Reshaping a nanobody against a Microvirus protein

The target is a nonstructural protein from Microvirus, or possibly one domain of it. Its binding site spans strands, helices and loops, mixing hydrophobic side chains with exposed backbone and a few charges.

The target sequence: MKCGVFSIYDSAAGVFTAPTIDVTDVSAKRSFSQAVNNAGSVMGFKPSDFSLYRVGFFDVENGSIEPCVPPVQIVSADRCMKVVIDDEV

The starting binder, a nanobody: QVQLVETGGGSVQAGDSLTLSCAASERTLSNYVVGWYRQVPGKEREPVAALYSGDRYTNYADSVEGRFTISRDNAKNTMYLRMSSLKPEDTAVYYCAAQDYLLLLNGKVYWGQGTQVTVSS

A model of the two together, with the target as the first chain:
């Protein structure tokens, strides 16, 4: 079985964050959306600068790592922002 | 675990300046995204300013751009928000926050307890 290896790319800084493993692109996208909307995340300031990429695969049966060349863009953080709700208190 | 303590809040008049400080405990902030957030009662915390990537990159909310400056002194494990040309609309509880920049996907955000800023017209 091969798991995806995912990282967040910051296009302003030109760097990828520490990679994490997820079983599917859909599950990784869900986790990314939660991180983008987490209070105190820098991604909320300028979400167009941040995107989730699949950078490779990890084989759980033999420990091999296979790179994606180039990395595959999954979603931009600006597509993951909460819908603005006109909800006054 | 990172502990953050804000200081420097208070009451001022519109047009005044004020500098907030956020001191970190034993852990260095040099590898962290650091930021300031503010909260008006009954509303969610909103972003104000952030500093990251070796202090090379800053982001500001549109409402404060040109008036506020975020900075940090890594030798003191302290970050600052210099606020100038203050307006009554800047009245809020101000929070500092920090998160390991390499762990944006799953890293914990650390928060201070907040400091009140009140701007009278």
């Amino acid at each position: 079985m091969k798991c995806g290896v995912f990282s967040i790319y910051d296009s302003a800084a030109g760097v990828f964050t520490a990679p994490t493993i997820d079983v599917t692109d859909v599950s990784a996208k869900r986790s990314f959306s939660q991180a983008v909307n987490n209070a105190g995340s820098v991604m909320g300031f300028k979400p167009s600068d941040f995107s989730l990429y699949r950078v490779g695969f990890f084989d759980v049966e033999n420990g091999s790592i296979e790179p994606c060349v180039p990395p595959v863009q999954i979603v931009s953080a600006d597509r993951c922002m909460k819908v603005v709700i006109d909800d006054e208190v | 675990q990172v502990q953050l303590v804000e200081t420097g809040g208070g009451s001022v008049q519109a047009g005044d300046s004020l500098t907030l400080s956020c001191a970190a405990s034993e852990r260095t902030l040099s590898n962290y995204v650091v930021g300031w957030y503010r909260q008006v009662p009954g509303k969610e915390r909103e972003p104000v300013a952030a500093l990251y990537s070796g202090d090379r990159y800053t982001n500001y909310a549109d409402s404060v751009e040109g008036r506020f400056t975020i900075s940090r002194d890594n030798a003191k494990n302290t970050m600052y928000l210099r606020m100038s040309s203050l307006k009554p609309e800047d009245t809020a509880v101000y929070y500092c926050a920090a998160q390991d920049y390499l762990l944006l996907l799953n890293g914990k955000v650390y928060w201070g307890q907040g400091t009140q800023v009140t701007v009278s017209s």

Every structure and binding effect here is computed, not measured. Numbering runs sequentially along each chain, without an antibody scheme. Each round mutates the best binder so far, called the parent, and only improvements carry forward.

Suppose Ser53 to Val and Tyr57 to Trp enter the binder's CDR2 loop. What happens to binding? Probably little, so the parent stays. Val53 gives up a marginal contact with target Ala13. Trp57 still rests on target Ala12, but loses tyrosine's hydrogen bond to that backbone and its contact with Ala13, suggesting these are dispensable or compensated.

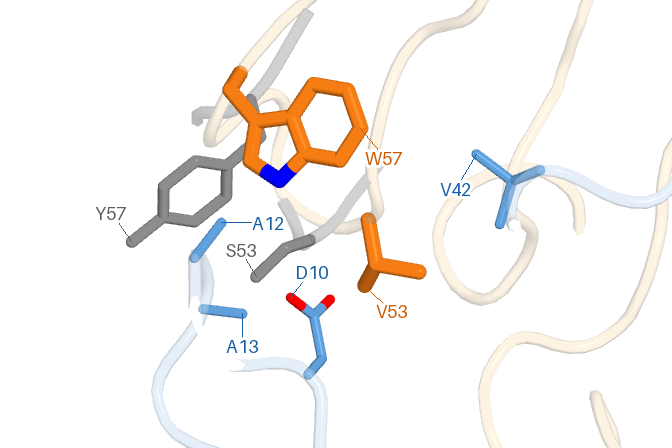
Ser53 to Val and Tyr57 to Trp, with old side chains gray, new ones orange, and target Asp10, Ala12, Ala13 and Val42 blue. In every panel, a dashed line is a polar contact in that particular model; a bond that most other predictions lack is treated as absent in the text.

Is complex formation favored or disfavored by Val33 to Ile in CDR1 with Asn106 to Arg in CDR3? Disfavored, by prediction. In the parent, Val33 leans on target Val42 and Asn106 grazes target Thr20. The variant cannot be placed reliably, so contacts cannot explain the decline.

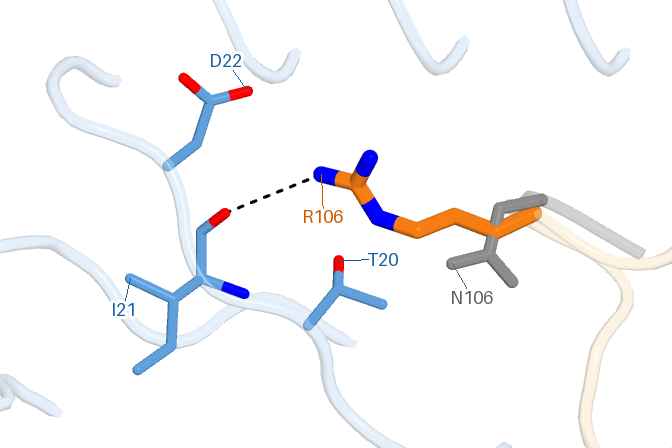
Asn106 to Arg, beside target Thr20, Ile21 and Asp22.

Does Val34 to Ile reduce affinity? No, predicted affinity seems steady. Neither side chain at this CDR1 position keeps contact with the target, and the extra carbon appears harmless.

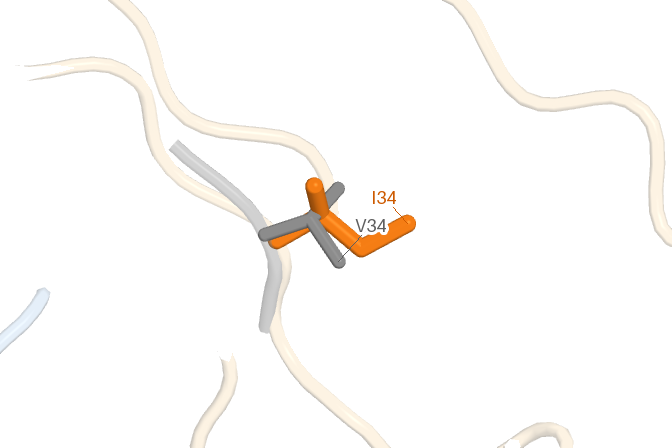
Val34 to Ile, with no target residue nearby.

What happens if Tyr57 to His comes with Leu102 to Pro in CDR3? Predicted binding weakens sharply, leaving no trustworthy pose. The parent's Leu102 makes a backbone-to-backbone hydrogen bond with target Ala18. Proline, rigid and lacking an amide hydrogen, could disrupt that pairing, though His57 may share the blame.

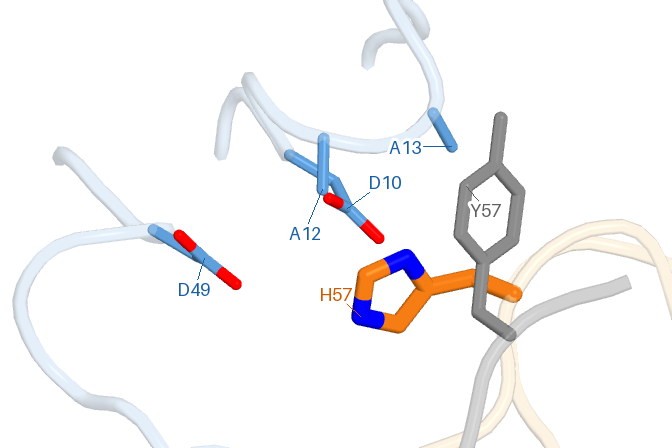
Tyr57 to His, near target Asp10, Ala12, Ala13 and Asp49.

Do Leu103 to Pro and Leu104 to Ile, both in CDR3, favor the complex? They are predicted to disfavor it strongly. Leu103 only brushes target Ala18, but Leu104 nestles among target Thr17, Val42, Met43 and Phe50. Proline might bend the loop, or isoleucine's branching might fit poorly; without a dependable pose, both remain guesses.

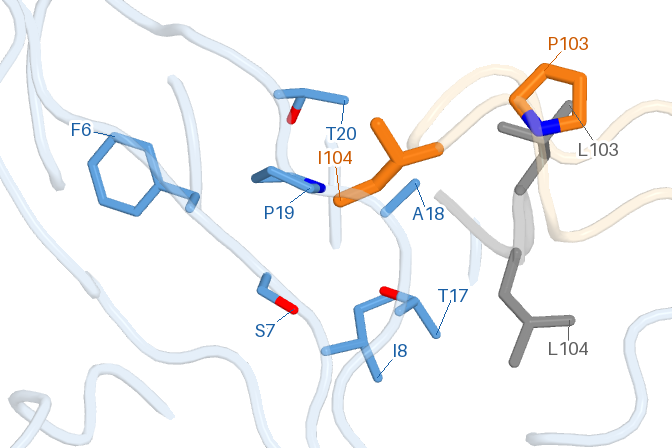
Leu103 to Pro and Leu104 to Ile, overlaid on the parent's pose near target Ile8, Thr17, Ala18 and Thr20.

Does Thr28 to Asp in CDR1 lower affinity? No, predicted affinity rises, and Asp28 joins the parent. The mutation adds a negative charge, but neither residue steadily touches the target, so the contacts leave the gain unexplained.

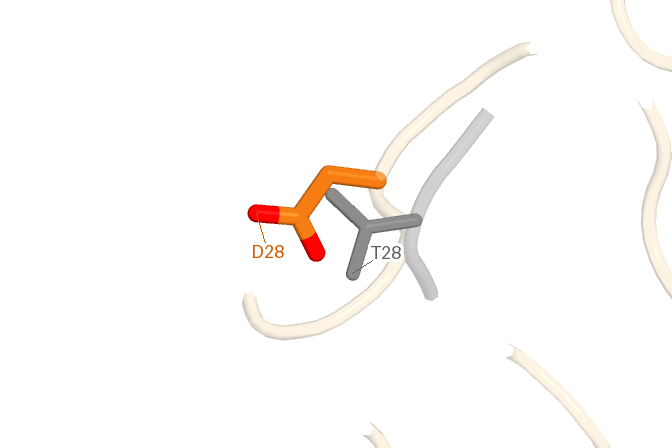
Thr28 to Asp, with no target residue close enough to draw.

Suppose CDR3 takes Asn106 to His and Val109 to Ile. How does binding respond? It is predicted to improve, and both are kept. His106 settles against target Thr20, which asparagine only skimmed, while binder Leu105 lets go of it. Ile109 retains target Gly40 and reaches Asn38. The larger side chains plausibly fill the interface better, but neither can be credited alone.

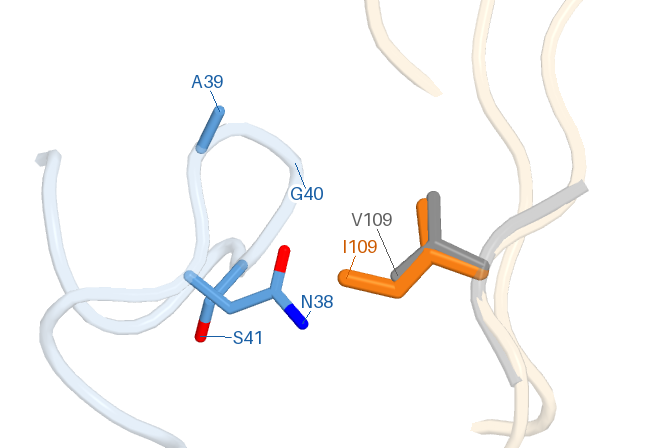
Val109 to Ile, beside the target loop from Asn38 to Ser41.

Is the complex favored or disfavored by Leu105 to Tyr in CDR3? Strongly disfavored, in the prediction. Leucine lies against target Ile8, Ser31 and Phe32. Tyrosine keeps these, adds target Thr20 and Leu52, and hydrogen bonds to the Ala28 backbone. More contact need not mean better fit: the ring may crowd this largely hydrophobic pocket, or its hydroxyl may be costly to bury.

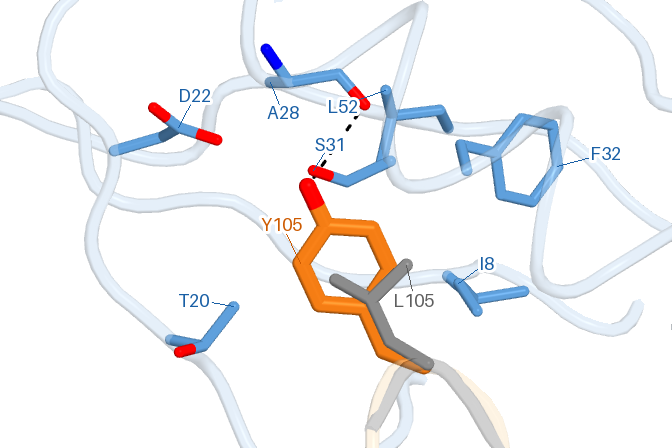
Leu105 to Tyr, among target Ile8, Ala28, Phe32 and Leu52.

Does pairing Tyr57 to Phe with Tyr101 to Ser reduce affinity? Yes, computed affinity falls. Phe57 keeps target Ala12 but loses the hydrogen bond and Ala13. In CDR3, Ser101 barely reaches target Thr17, whereas tyrosine hydrogen bonds to target Asp10 and covers Val15. New contacts, including a hydrogen bond from binder Tyr52 to target Asp49, apparently cannot compensate. Since the Trp57 variant tolerates similar losses at 57, Ser101 is the likelier cause, though unproven.

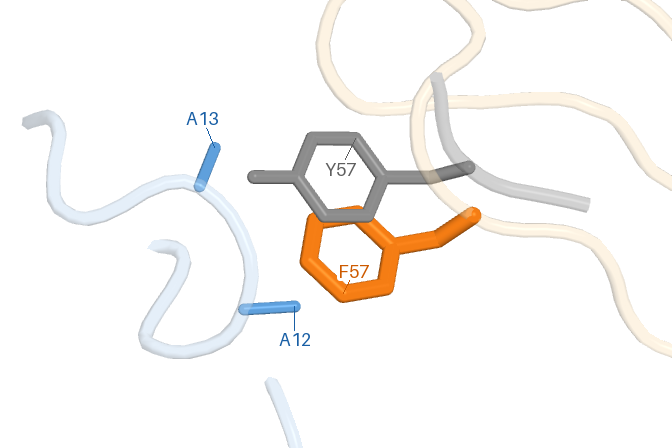
Tyr57 to Phe, beside target Ala12 and Ala13.

What would Leu102 to Ile do to binding? It is expected to weaken it greatly. The backbone bond to target Ala18 survives, and isoleucine adds packing against Thr17 and Ala18, while binder Leu105 loses target Ser31. Branching next to the backbone may strain the loop, but the contacts offer no clear explanation.

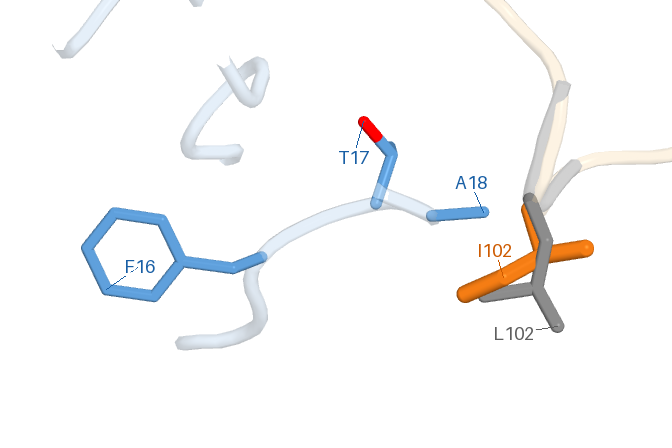
Leu102 to Ile, beside target Phe16, Thr17 and Ala18.

Does Ile109 to Asn favor or disfavor the complex? The prediction is that it heavily disfavors it. Asparagine trades packing against target Asn38 and Gly40 for a hydrogen bond to the Ala39 backbone. An amide already bonds well with water, so that probably repays little of the lost nonpolar cover.

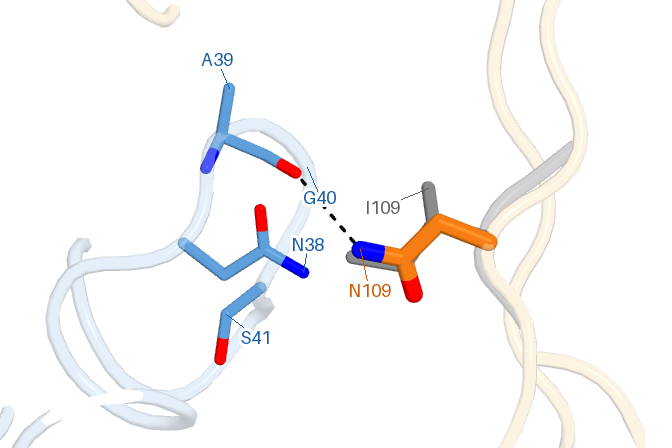
Ile109 to Asn, near target Asn38, Ala39 and Gly40.

Does Tyr57 to Arg cost affinity? No, predicted affinity climbs substantially, and Arg57 enters the parent. Arginine stays against target Ala12, gives up the backbone hydrogen bond and Ala13, and forms a salt bridge with target Asp10. Its long, positive side chain seems well matched to this acidic spot.

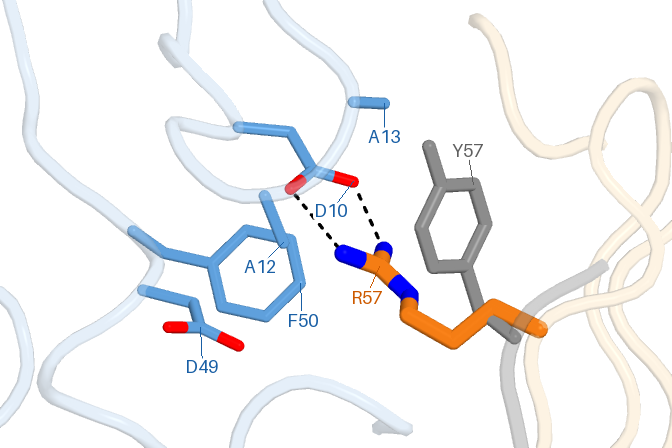
Tyr57 to Arg, near target Asp10, Ala12 and Asp49.

Suppose Leu105 to Tyr is combined with Ile109 to Tyr. What follows? Modelled binding becomes much weaker. Tyr105 again spreads beyond target Ile8 and Phe32 to bond with the Ala28 backbone, while Tyr109 adds target Ser41 to Asn38 and Gly40. Tyr105 fares badly alone and could account for this, leaving Tyr109's effect unknown.

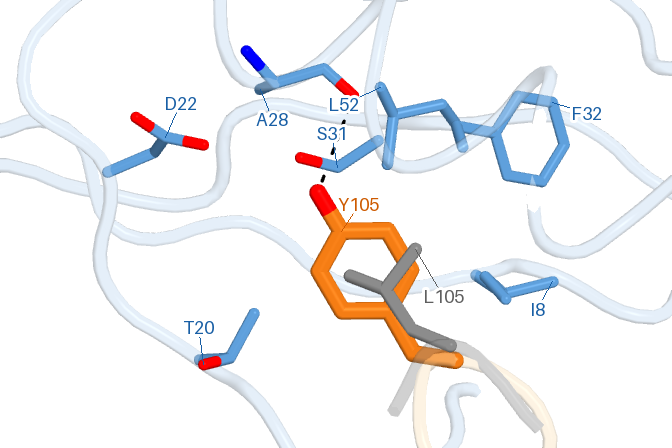
Leu105 to Tyr, with target Ile8, Thr20, Ala28 and Phe32.

Is complex formation helped or hindered by Tyr52 to Leu in CDR2? Hindered, according to the prediction. Tyrosine spans target Val42 and Phe50, but leucine reaches only Val42, which also gains binder Ala50 and loses binder Leu104 as partners. The contact between aromatic rings appears worth keeping.

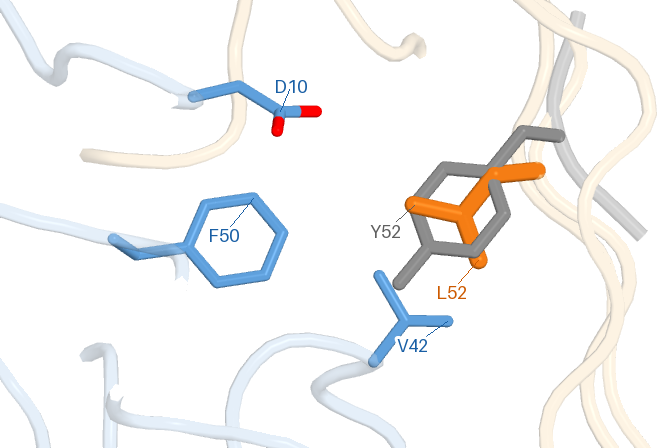
Tyr52 to Leu, near target Asp10, Val42 and Phe50.

Does Leu102 to Ile reduce affinity with Arg57 in place? Yes, predicted affinity drops, though less steeply than before. Isoleucine again keeps the backbone bond and adds contact with target Thr17 and Ala18. Nothing is lost elsewhere this time, hinting that the cost lies in isoleucine's own shape.

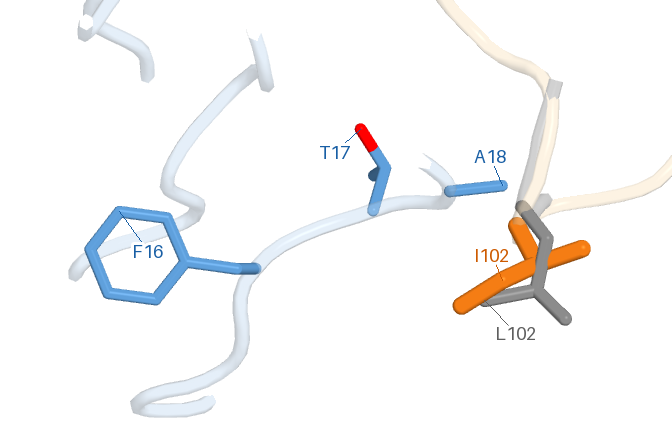
Leu102 to Ile, alongside target Phe16 through Ala18.

What happens to binding with Leu104 to Met? Little change is predicted, and the parent stands. Methionine holds target Met43 and Phe50 but releases Thr17 and Val42, while binder Ala50 picks up the latter. A flexible hydrophobic chain seems an adequate substitute.

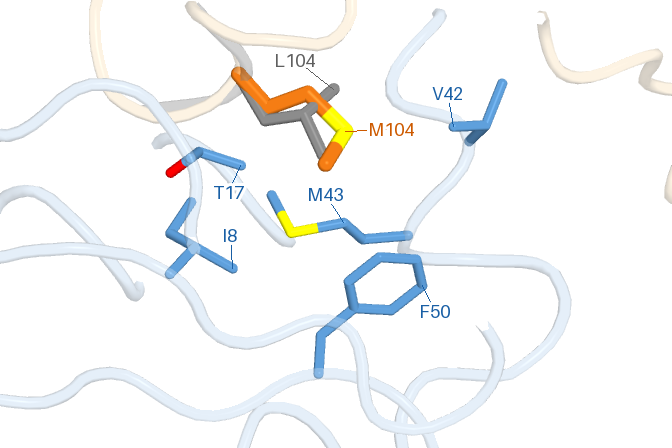
Leu104 to Met, among target Thr17, Val42, Met43 and Phe50.

Is the complex favored or disfavored by Asn59 to Thr in CDR2? Disfavored, as computed. Both side chains lie against target Phe45, so the contacts do not reveal why.

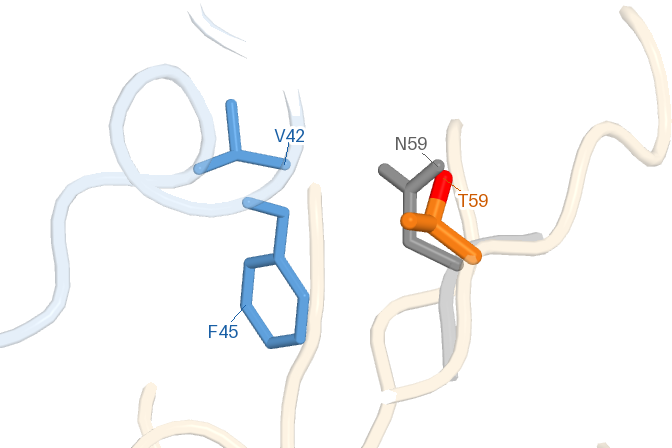
Asn59 to Thr, near target Val42 and Phe45.

Do Tyr101 to Val and Leu102 to Tyr reduce affinity? Yes, predicted affinity falls steeply. Tyr102 preserves the backbone bond to target Ala18, but Val101 abandons target Asp10 and merely grazes Thr17. Binder Tyr52, Leu104 and Ile109 also shed contacts, although binder Gln99 gains a hydrogen bond to the target's Val42 backbone. Losing Tyr101 is a plausible cause, but the mutations are not separated.

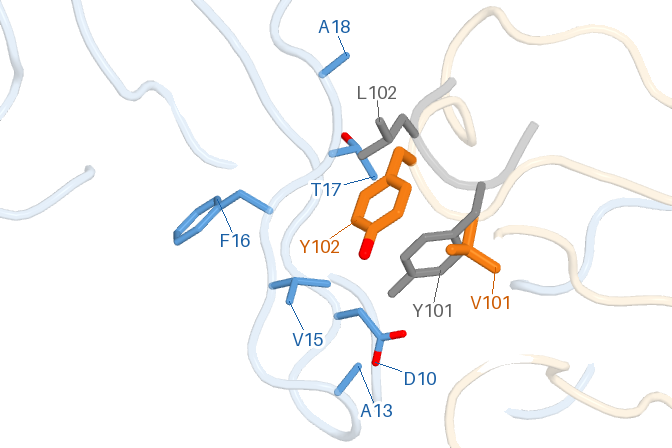
Tyr101 to Val and Leu102 to Tyr, near target Asp10, Val15, Thr17 and Ala18.

The best design carries Thr28 to Asp, Tyr57 to Arg, Asn106 to His and Val109 to Ile, and is predicted to bind far better than the start. Its confidently modelled interface also includes a salt bridge from framework Glu44 to target Lys82.

Its sequence: QVQLVETGGGSVQAGDSLTLSCAASERDLSNYVVGWYRQVPGKEREPVAALYSGDRRTNYADSVEGRFTISRDNAKNTMYLRMSSLKPEDTAVYYCAAQDYLLLLHGKIYWGQGTQVTVSS

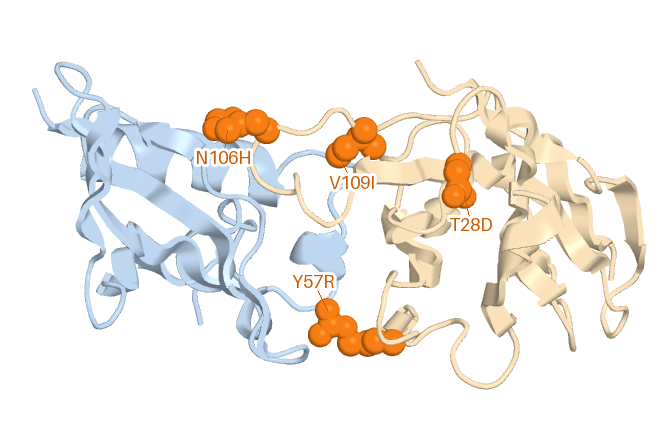
The final complex, with the target pale blue, the binder pale orange and mutated side chains as orange spheres.

For this target, the predictions favor a binder that meets target Asp10 with a positive Arg57 and, probably, a hydrogen-bonding Tyr101. They favor fitted hydrophobic side chains nearby: aromatic Tyr52 over target Val42 and Phe50, leucine or methionine at 104, and Leu105 against target Ile8 and Phe32. Binder Leu102 pairs with the target backbone, while His106 and Ile109 help as a pair. Framework Tyr37, Pro47 and Trp111, never varied, together cover target Ala39, Gly40 and Phe45. Binder Asp28 and Asn59 are preferred for unclear reasons.

The predictions argue against isoleucine at binder position 102, tyrosine at 105, asparagine at 109 and leucine at 52, and less certainly against proline at 102 or 103 and small residues at 101. On this surface, matching shape and charge appears to matter more than adding contacts.